# Shaping a minibinder against the urate hydroxylase HpyO

A phenylalanine sits in a loop crowded with acidic residues, a nonpolar foothold on a charged surface. Elsewhere in the same site, arginines cluster on and beside short strands. The target is an archaeal FAD-dependent urate hydroxylase HpyO FAD/NAD(P)-binding domain-containing protein, possibly just one domain of it. Every structure and outcome described here comes from a model's prediction, and none from an experiment.

The target sequence: MRVAILGSSISALEYGHKILDKTSSAQVTVYTEDAEVGFPETSFSEEVVLSDALHSIPDNWYTSIPTGIDRNSPSRTAAFWLCKAMAIQLTCRGARFLLRTRILEIDEDRCEISFRGGGLVGSGVDSYDVLSDFRGARAMKPLDGSFRRTNRE

The starting binder, a helical design of 93 residues: SMEEVRKEMEELGKLMKKLKPNPDEPTFADYYHARLVTLLDWYKNAETKKEKEELAKEIQEAVEKLKESASPEEREIVEKVEKLFKKVVEENS

Modelled complex:
Amino acid sequence: MRVAILGSSISALEYGHKILDKTSSAQVTVYTEDAEVGFPETSFSEEVVLSDALHSIPDNWYTSIPTGIDRNSPSRTAAFWLCKAMAIQLTCRGARFLLRTRILEIDEDRCEISFRGGGLVGSGVDSYDVLSDFRGARAMKPLDGSFRRTNRE
Amino acid sequence: SMEEVRKEMEELGKLMKKLKPNPDEPTFADYYHARLVTLLDWYKNAETKKEKEELAKEIQEAVEKLKESASPEEREIVEKVEKLFKKVVEENS
Repeated sequence: MRVAILGSSISALEYGHKILDKTSSAQVTVYTEDAEVGFPETSFSEEVVLSDALHSIPDNWYTSIPTGIDRNSPSRTAAFWLCKAMAIQLTCRGARFLLRTRILEIDEDRCEISFRGGGLVGSGVDSYDVLSDFRGARAMKPLDGSFRRTNRE
Repeated sequence: SMEEVRKEMEELGKLMKKLKPNPDEPTFADYYHARLVTLLDWYKNAETKKEKEELAKEIQEAVEKLKESASPEEREIVEKVEKLFKKVVEENS
């Protein structure tokens, strides 16, 4: 089963881990315009209380997070590192990440995604069995906990 | 000319490399720096005039955001990037 995930928010990565928990042979591909996971432009500038977020998800959904990160207060830095730790673990579980990648067209009749890639990954077309779009408003969906918007900027 | 544009895009790449990200304390400047690098790469490789025009608008927006977020030293480099990119756009018009 080929699963296409658009966006790399914490909610998108949670979905990827849930898919692999249910179907370990699934071929998960994550597409993001960002050059680095955890840096969405405006839609993911919310804060996370790291201890609460880690309590709400399985231990095997993330790798180590730096020990200097505040775990008990709302923090955008914590959200950034949680996102990276979940993405690294999702990659260890076999997911493919296409960073610096813009979706050009989604052909729902053919179940195909055309995209413009960056770096070593060129432009191309991928086929999927399931597509889930976490970009924009969907990227704001919480991980069973509260997020707060920061006024930083 | 196409050769002038290609050389200017190469110089833009060199200017962007002078901006340093801070991976331990990511900032909005780090975000817009990474975004601008990506947008410039897509602009260089875009095949249609319409796509280049859309990317140019996004590039200008990212430049403005990066100028707002950058340190004084970084802002000088970002202003050079802006000037050079405006020249590229004019030469592609």

That phenylalanine is the target's F39. The binder's second helix runs from it to the target's R100, R102 and R116, where the third helix adds glutamates. Each step mutates the best binder so far, called the template.

## The edge of the acidic loop

What happens with F28Y and Y32H in the second helix, where F28 rests against the target's R76 and Y32 has no steady partner? Predicted binding is weaker, and the template stays. The binder shifts, Y28 meets the target's F44 and P142, and binder T38 loses its hydrogen bond to target R100. The new packing may not repay that displacement.

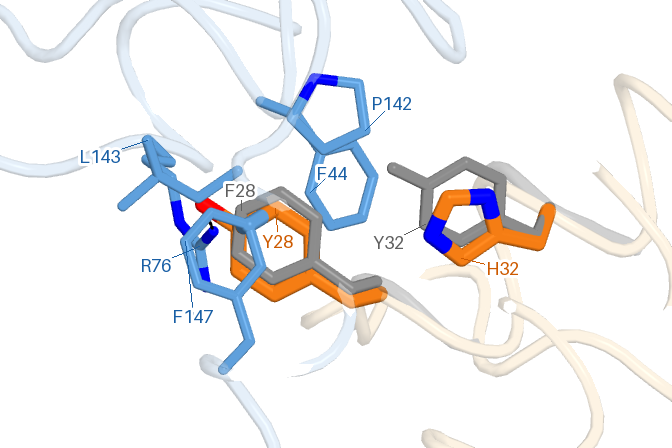
F28Y and Y32H near target F44, R76 and P142, with the old binder overlaid on the new pose, old side chains gray, new ones orange and target residues blue. Here and below, any dashes link polar atoms that lie close in one sampled model; a bond that most other predictions lack is treated as absent in the text.

What about P26K and N45D, replacing a loop proline that touches the target's F39 and F80 and an asparagine that grazes its R116? The predicted gain is large, and both enter the template. K26 lies against target F44 and F80, D45 makes a backbone hydrogen bond to target R116, and binder D24 now engages target W81. Removing proline may let the loop settle closer, though either mutation could be responsible.

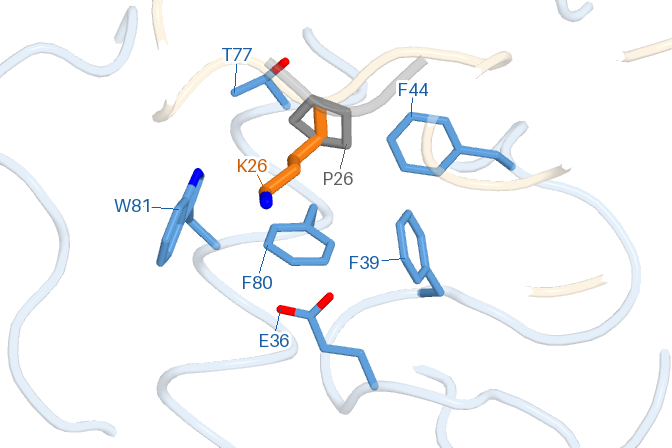
P26K among target F39, F44, F80 and W81.

## The arginine cluster and the helices facing it

Binder D30 just brushes the target's F39, while E51, in the third helix, forms a salt bridge with its R116. How do D30V and E51Q fare? By the model, this variant is far less likely to bind, and it has no reliable placement. Glutamine keeps glutamate's size without its charge, so the lost ion pair is a plausible cause, though D30V may contribute.

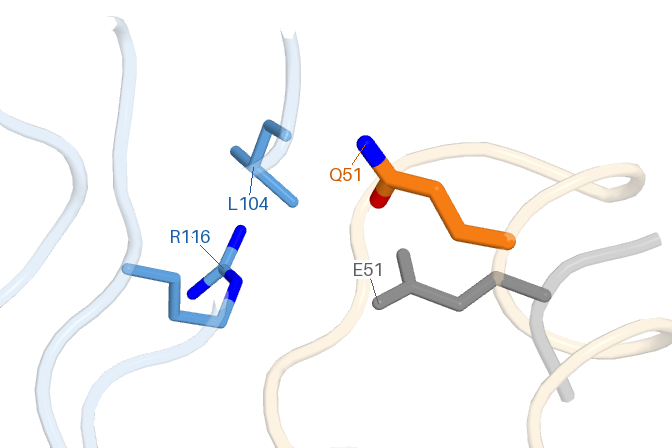
E51Q beside target L104 and R116.

What follows from E25F, Y31F, E51K and K65E? Besides the bridging E51, these replace a loop glutamate skimming target T77, a tyrosine lying on target F39 and F44, and a lysine with no steady contact. A large predicted loss follows, with no convincing complex. Lysine at 51 would probably repel the target's R116, and the effect of removing the tyrosine hydroxyl cannot be separated out.

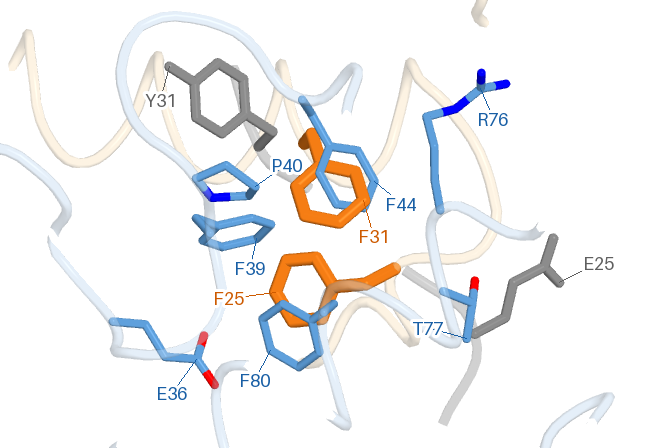
Y31F and E25F overlaid on the earlier pose, near target F39, F44 and T77.

And E51W with K65M, which put an aromatic ring at the bridge to target R116 and methionine at the unpartnered lysine? The pair is predicted to be severely damaging. The model cannot place the binder with confidence. Tryptophan can stack on arginine, but here that seems a poor substitute for an opposite charge.

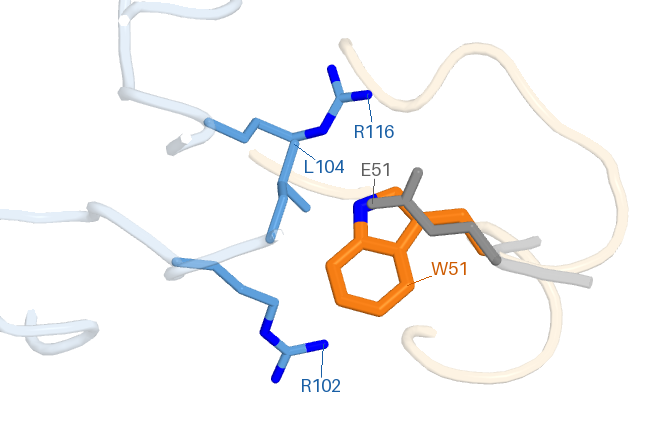
E51W overlaid on the earlier pose, near target R102, L104 and R116.

In the second helix, A34 grazes the target's A35, and R35 pairs with its E33 while sitting near its like-charged R102. What do A34Q and R35T do? Predicted affinity is much lower. Q34 reaches target F39, but T35 holds nothing, and binder D24 lets go of target W81. Losing the salt bridge apparently outweighs any relief from repulsion.

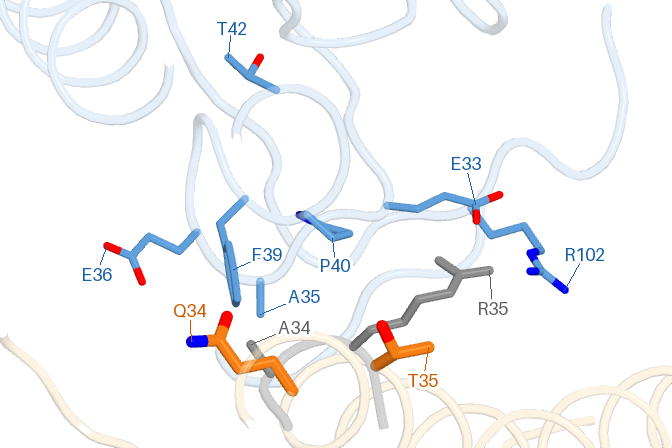
R35T and A34Q near target E33, F39 and R102.

How much do Y32Q and E47Y matter, when Y32 only skims the target's R152 and loop residue E47 its R116? Predicted binding is far weaker. Q32 has no steady partner and Y47 remains marginal, yet binder R35 loses target E33 and binder D24 loses target W81. The local contacts explain little, so the harm may be indirect.

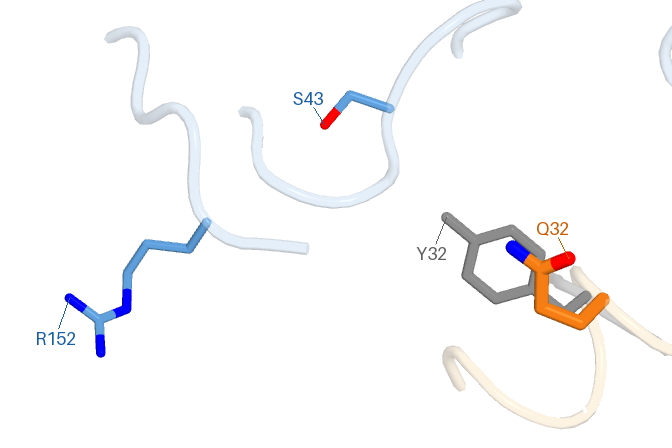
Y32Q near target S43 and R152.

Binder W42 nestles among the target's E33, R100, T101, R102 and R116 and hydrogen-bonds to the R100 backbone, while Y31 lies on target F39 and F44. What comes of Y31T and W42R? The result is a large predicted loss, with no dependable pose. Both rings are gone, and an arginine facing other arginines probably adds repulsion.

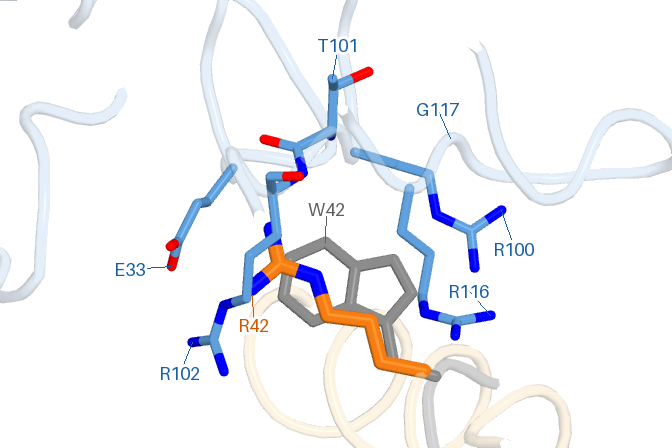
W42R overlaid on the earlier pose, among target E33, R100, R102 and R116.

## The second helix and its surroundings

What of E10K and M16F in the first helix, with F28E and H33F in the second? Of the old residues only F28 steadily touches the target, at F44, R76 and R152. Predicted affinity is higher, and all four join the template. E28 keeps only the contact with target F44, so contacts do not explain the gain. The new phenylalanines might firm up the binder's own fold.

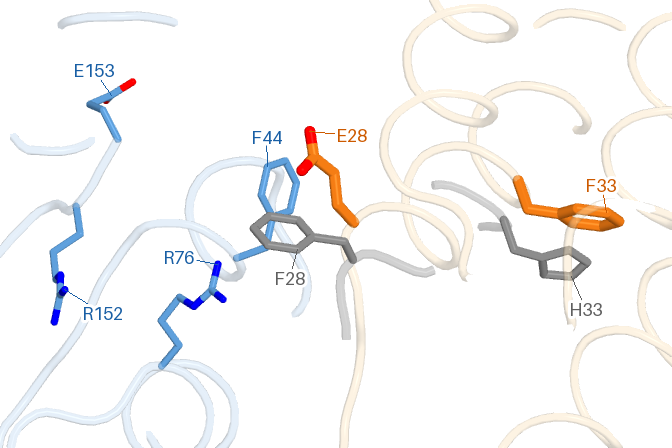
F28E and H33F with target F44, R76 and R152.

Binder Y31 now hydrogen-bonds to the target's D34 and lies along its F39, E41 and F44, while Y32 hydrogen-bonds to its E41. What if Y31M and Y32G come with R35K and E51D, at the bridges to target E33 and R116? The design is much less likely to bind, by the model. M31 still touches target F39 and F44 and D51 keeps its bridge, but G32 and K35 have no steady partners. The lost polar contacts probably matter, and glycine may loosen the helix.

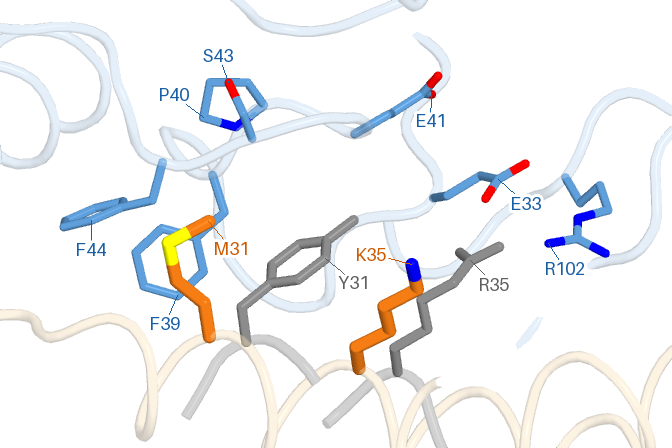
Y31M and R35K near target E33, F39, E41 and F44.

Binder V37 lightly touches the target's R100, and E58 pairs with its R102. Where do V37K and E58D lead? They bring a predicted loss, although D58 keeps the salt bridge. K37 stays at the fringe of target R100, so a like charge there, or the shorter reach of aspartate, could be the cost.

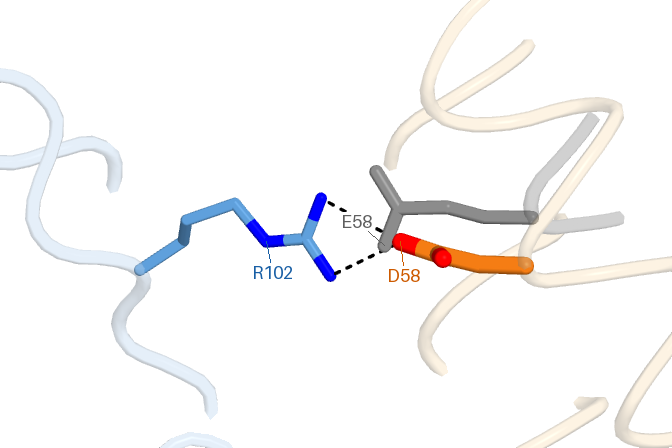
E58D beside target R102.

How does the interface respond to Y31R and E58M, replacing the tyrosine on the target's acidic loop and the partner of its R102? Predicted affinity is far lower. The binder shifts, R31 touches only target F44, and M58 finds no partner. Binder E51 picks up target R102, while binder R35 loses target E33. Arginine might seem suited to an acidic loop, but it forms no salt bridge there.

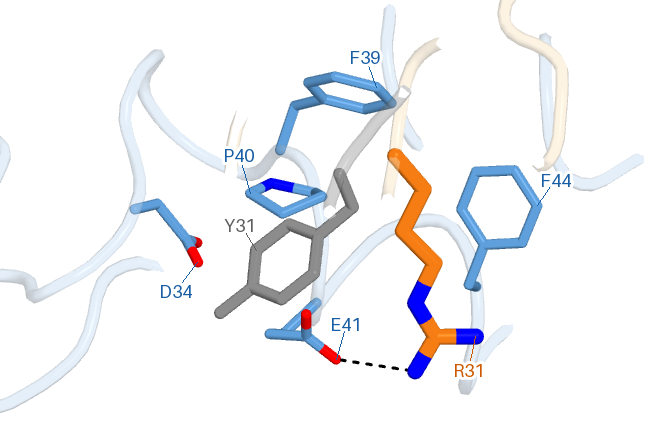
Y31R near target D34, F39, E41 and F44.

Suppose Y31R comes instead with W42T, changing the ring on the acidic loop and the ring amid the target's arginines. What then? This is predicted to be heavily damaging, and no trustworthy pose emerges. Threonine is probably too small to cover the surface that tryptophan does, though the two mutations cannot be judged apart.

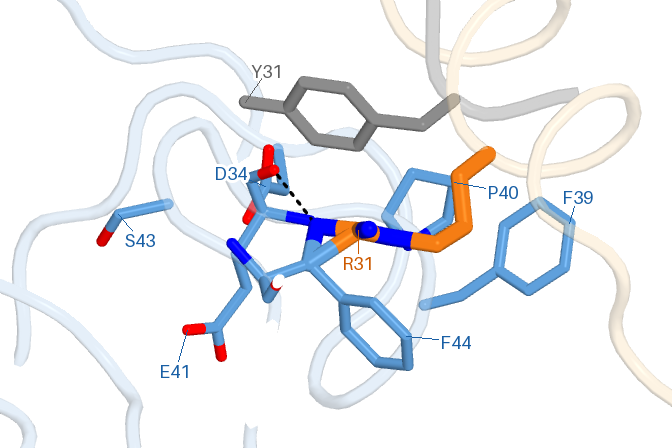
Y31R with target D34, F39, P40 and E41.

## The binder's loop and third helix

Loop residue D24 leans on the target's W81 and makes a backbone hydrogen bond to it, while Q60 has no steady contact. What do D24G and Q60E bring? Predicted binding is stronger, and the template takes both. Neither new residue holds the target, and binder E28 and Y31 leave target F44, but W42 gains a hydrogen bond to the target's R116 backbone. A more flexible loop may let the helix seat better against the strands.

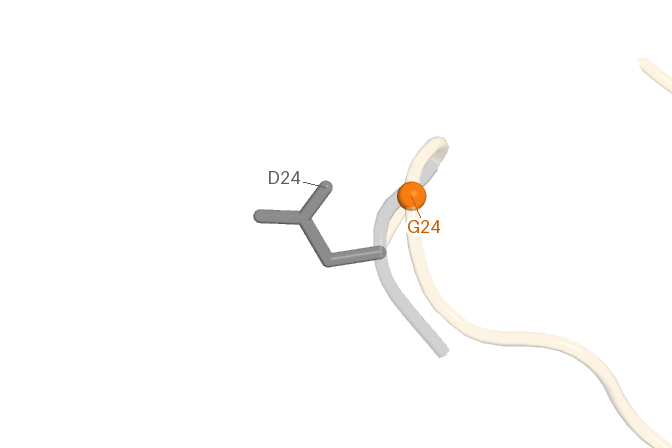
D24G, with the old binder overlaid on the new pose and no target residue close enough to draw.

What happens when E51F and E58W put rings in place of the glutamates paired with target R116 and R102? By the model, binding becomes far less likely, and the binder's position is uncertain. Neither ring can form a salt bridge, which again suggests that these arginines favor acidic partners on the third helix.

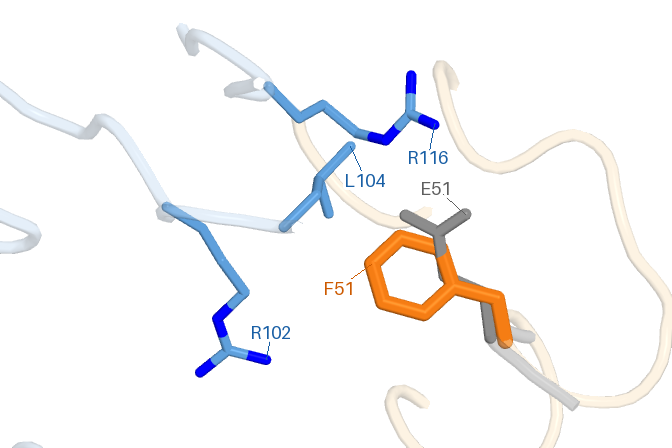
E51F overlaid on the earlier pose, near target R102, L104 and R116.

## Between the acidic loop and the strands

Binder Y31 now rests on the target's F39, P40 and E41, and E54 has no steady partner. How do Y31K and E54K turn out? The predicted loss is large. K31 meets only target F44, K54 sits near the positive target R102, and binder Y32 loses its hydrogen bond to target E41. Poorer packing and repulsion probably combine.

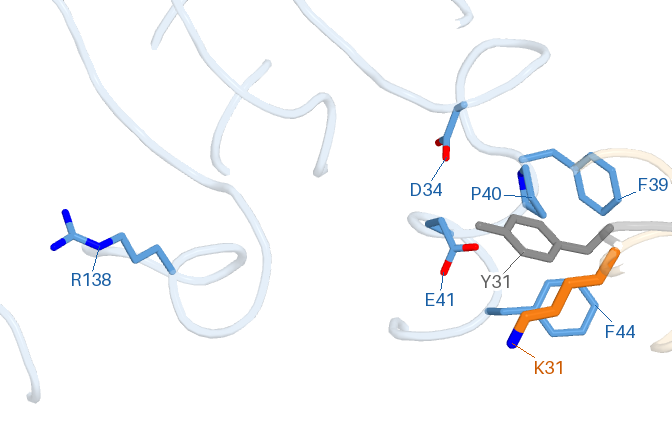
Y31K near target F39, P40, E41 and F44.

What about Y31R, R35E, T38Y and D41M, along the second helix? The old residues meet, in order, the target's F39 loop, E33, R100, and G118 with G119. Predicted binding is much weaker, and the model finds no credible arrangement. E35 would face the target's acidic E33, one plausible cause among several.

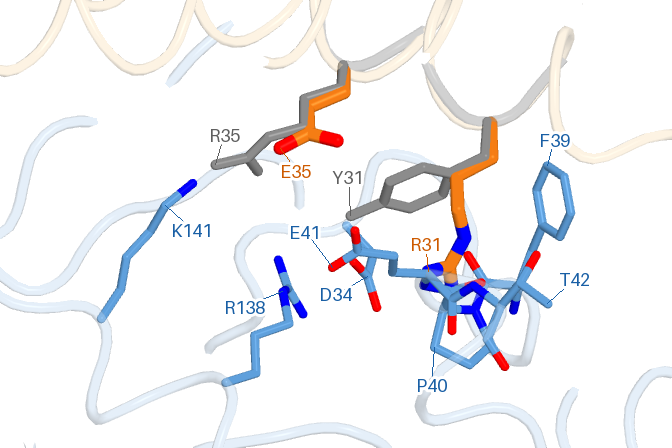
Y31R and R35E overlaid on the earlier pose, near target D34, F39 and E41.

Binder R6 sits near the target's like-charged R100, and R35 bridges to its E33 beside its R102. What do R6K and R35W change? Predicted affinity is much lower. K6 makes no steady contact, W35 rests on target E33 without pairing charges, and binder Y32 loses its hydrogen bond to target E41. Bulk apparently cannot replace the salt bridge.

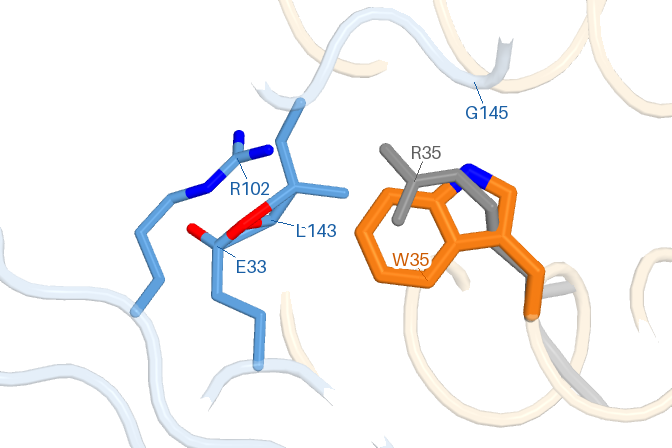
R35W near target E33 and R102, with the old binder overlaid on the new pose.

## The whole interface

The best design carries E10K, M16F, D24G, P26K, F28E, H33F, N45D and Q60E. Its predicted binding is far stronger than the starting binder's, and its interface is modelled with confidence.

Its sequence: SMEEVRKEMKELGKLFKKLKPNPGEKTEADYYFARLVTLLDWYKDAETKKEKEELAKEIEEAVEKLKESASPEEREIVEKVEKLFKKVVEENS

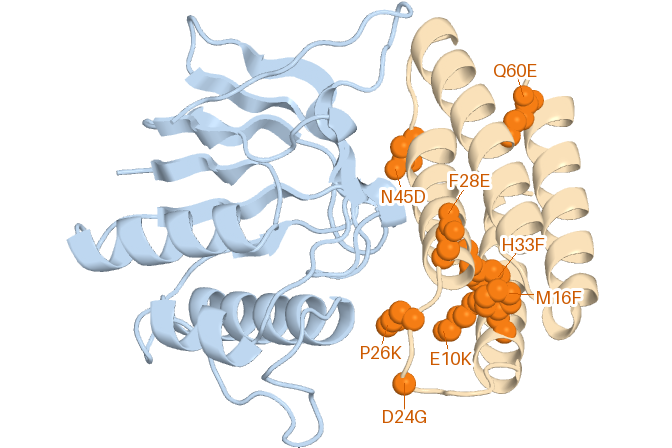
The whole final complex, with the target pale blue, the binder pale orange and side chains that differ from the start as orange spheres.

What, then, does this target want? At its acidic loop, the predictions favor binder tyrosines: Y31 spread over target F39, P40 and E41, and Y32 hydrogen-bonded to that glutamate. Nearby, binder K26 ends up touching target F39 and pairing with target E36, and position 35 favors arginine for the bridge to target E33.

At the arginine cluster, they favor tryptophan at 42, whose broad ring lies among the side chains, with hydrogen bonds to the target's R100 and R116 backbone. Binder T38, D41 and D45 support it, and glutamates at 51 and 58 pair with target R116 and R102.

The predictions disfavor removing those rings, neutralizing or reversing those charges, and adding positive residues beside the target's arginines. Even conservative swaps at 31, 35, 51 and 58 appear only in losing variants, although every step combines mutations, so each assignment is an inference. The predicted gains come from steps that keep these central residues and alter the loop, the rim and positions away from the target.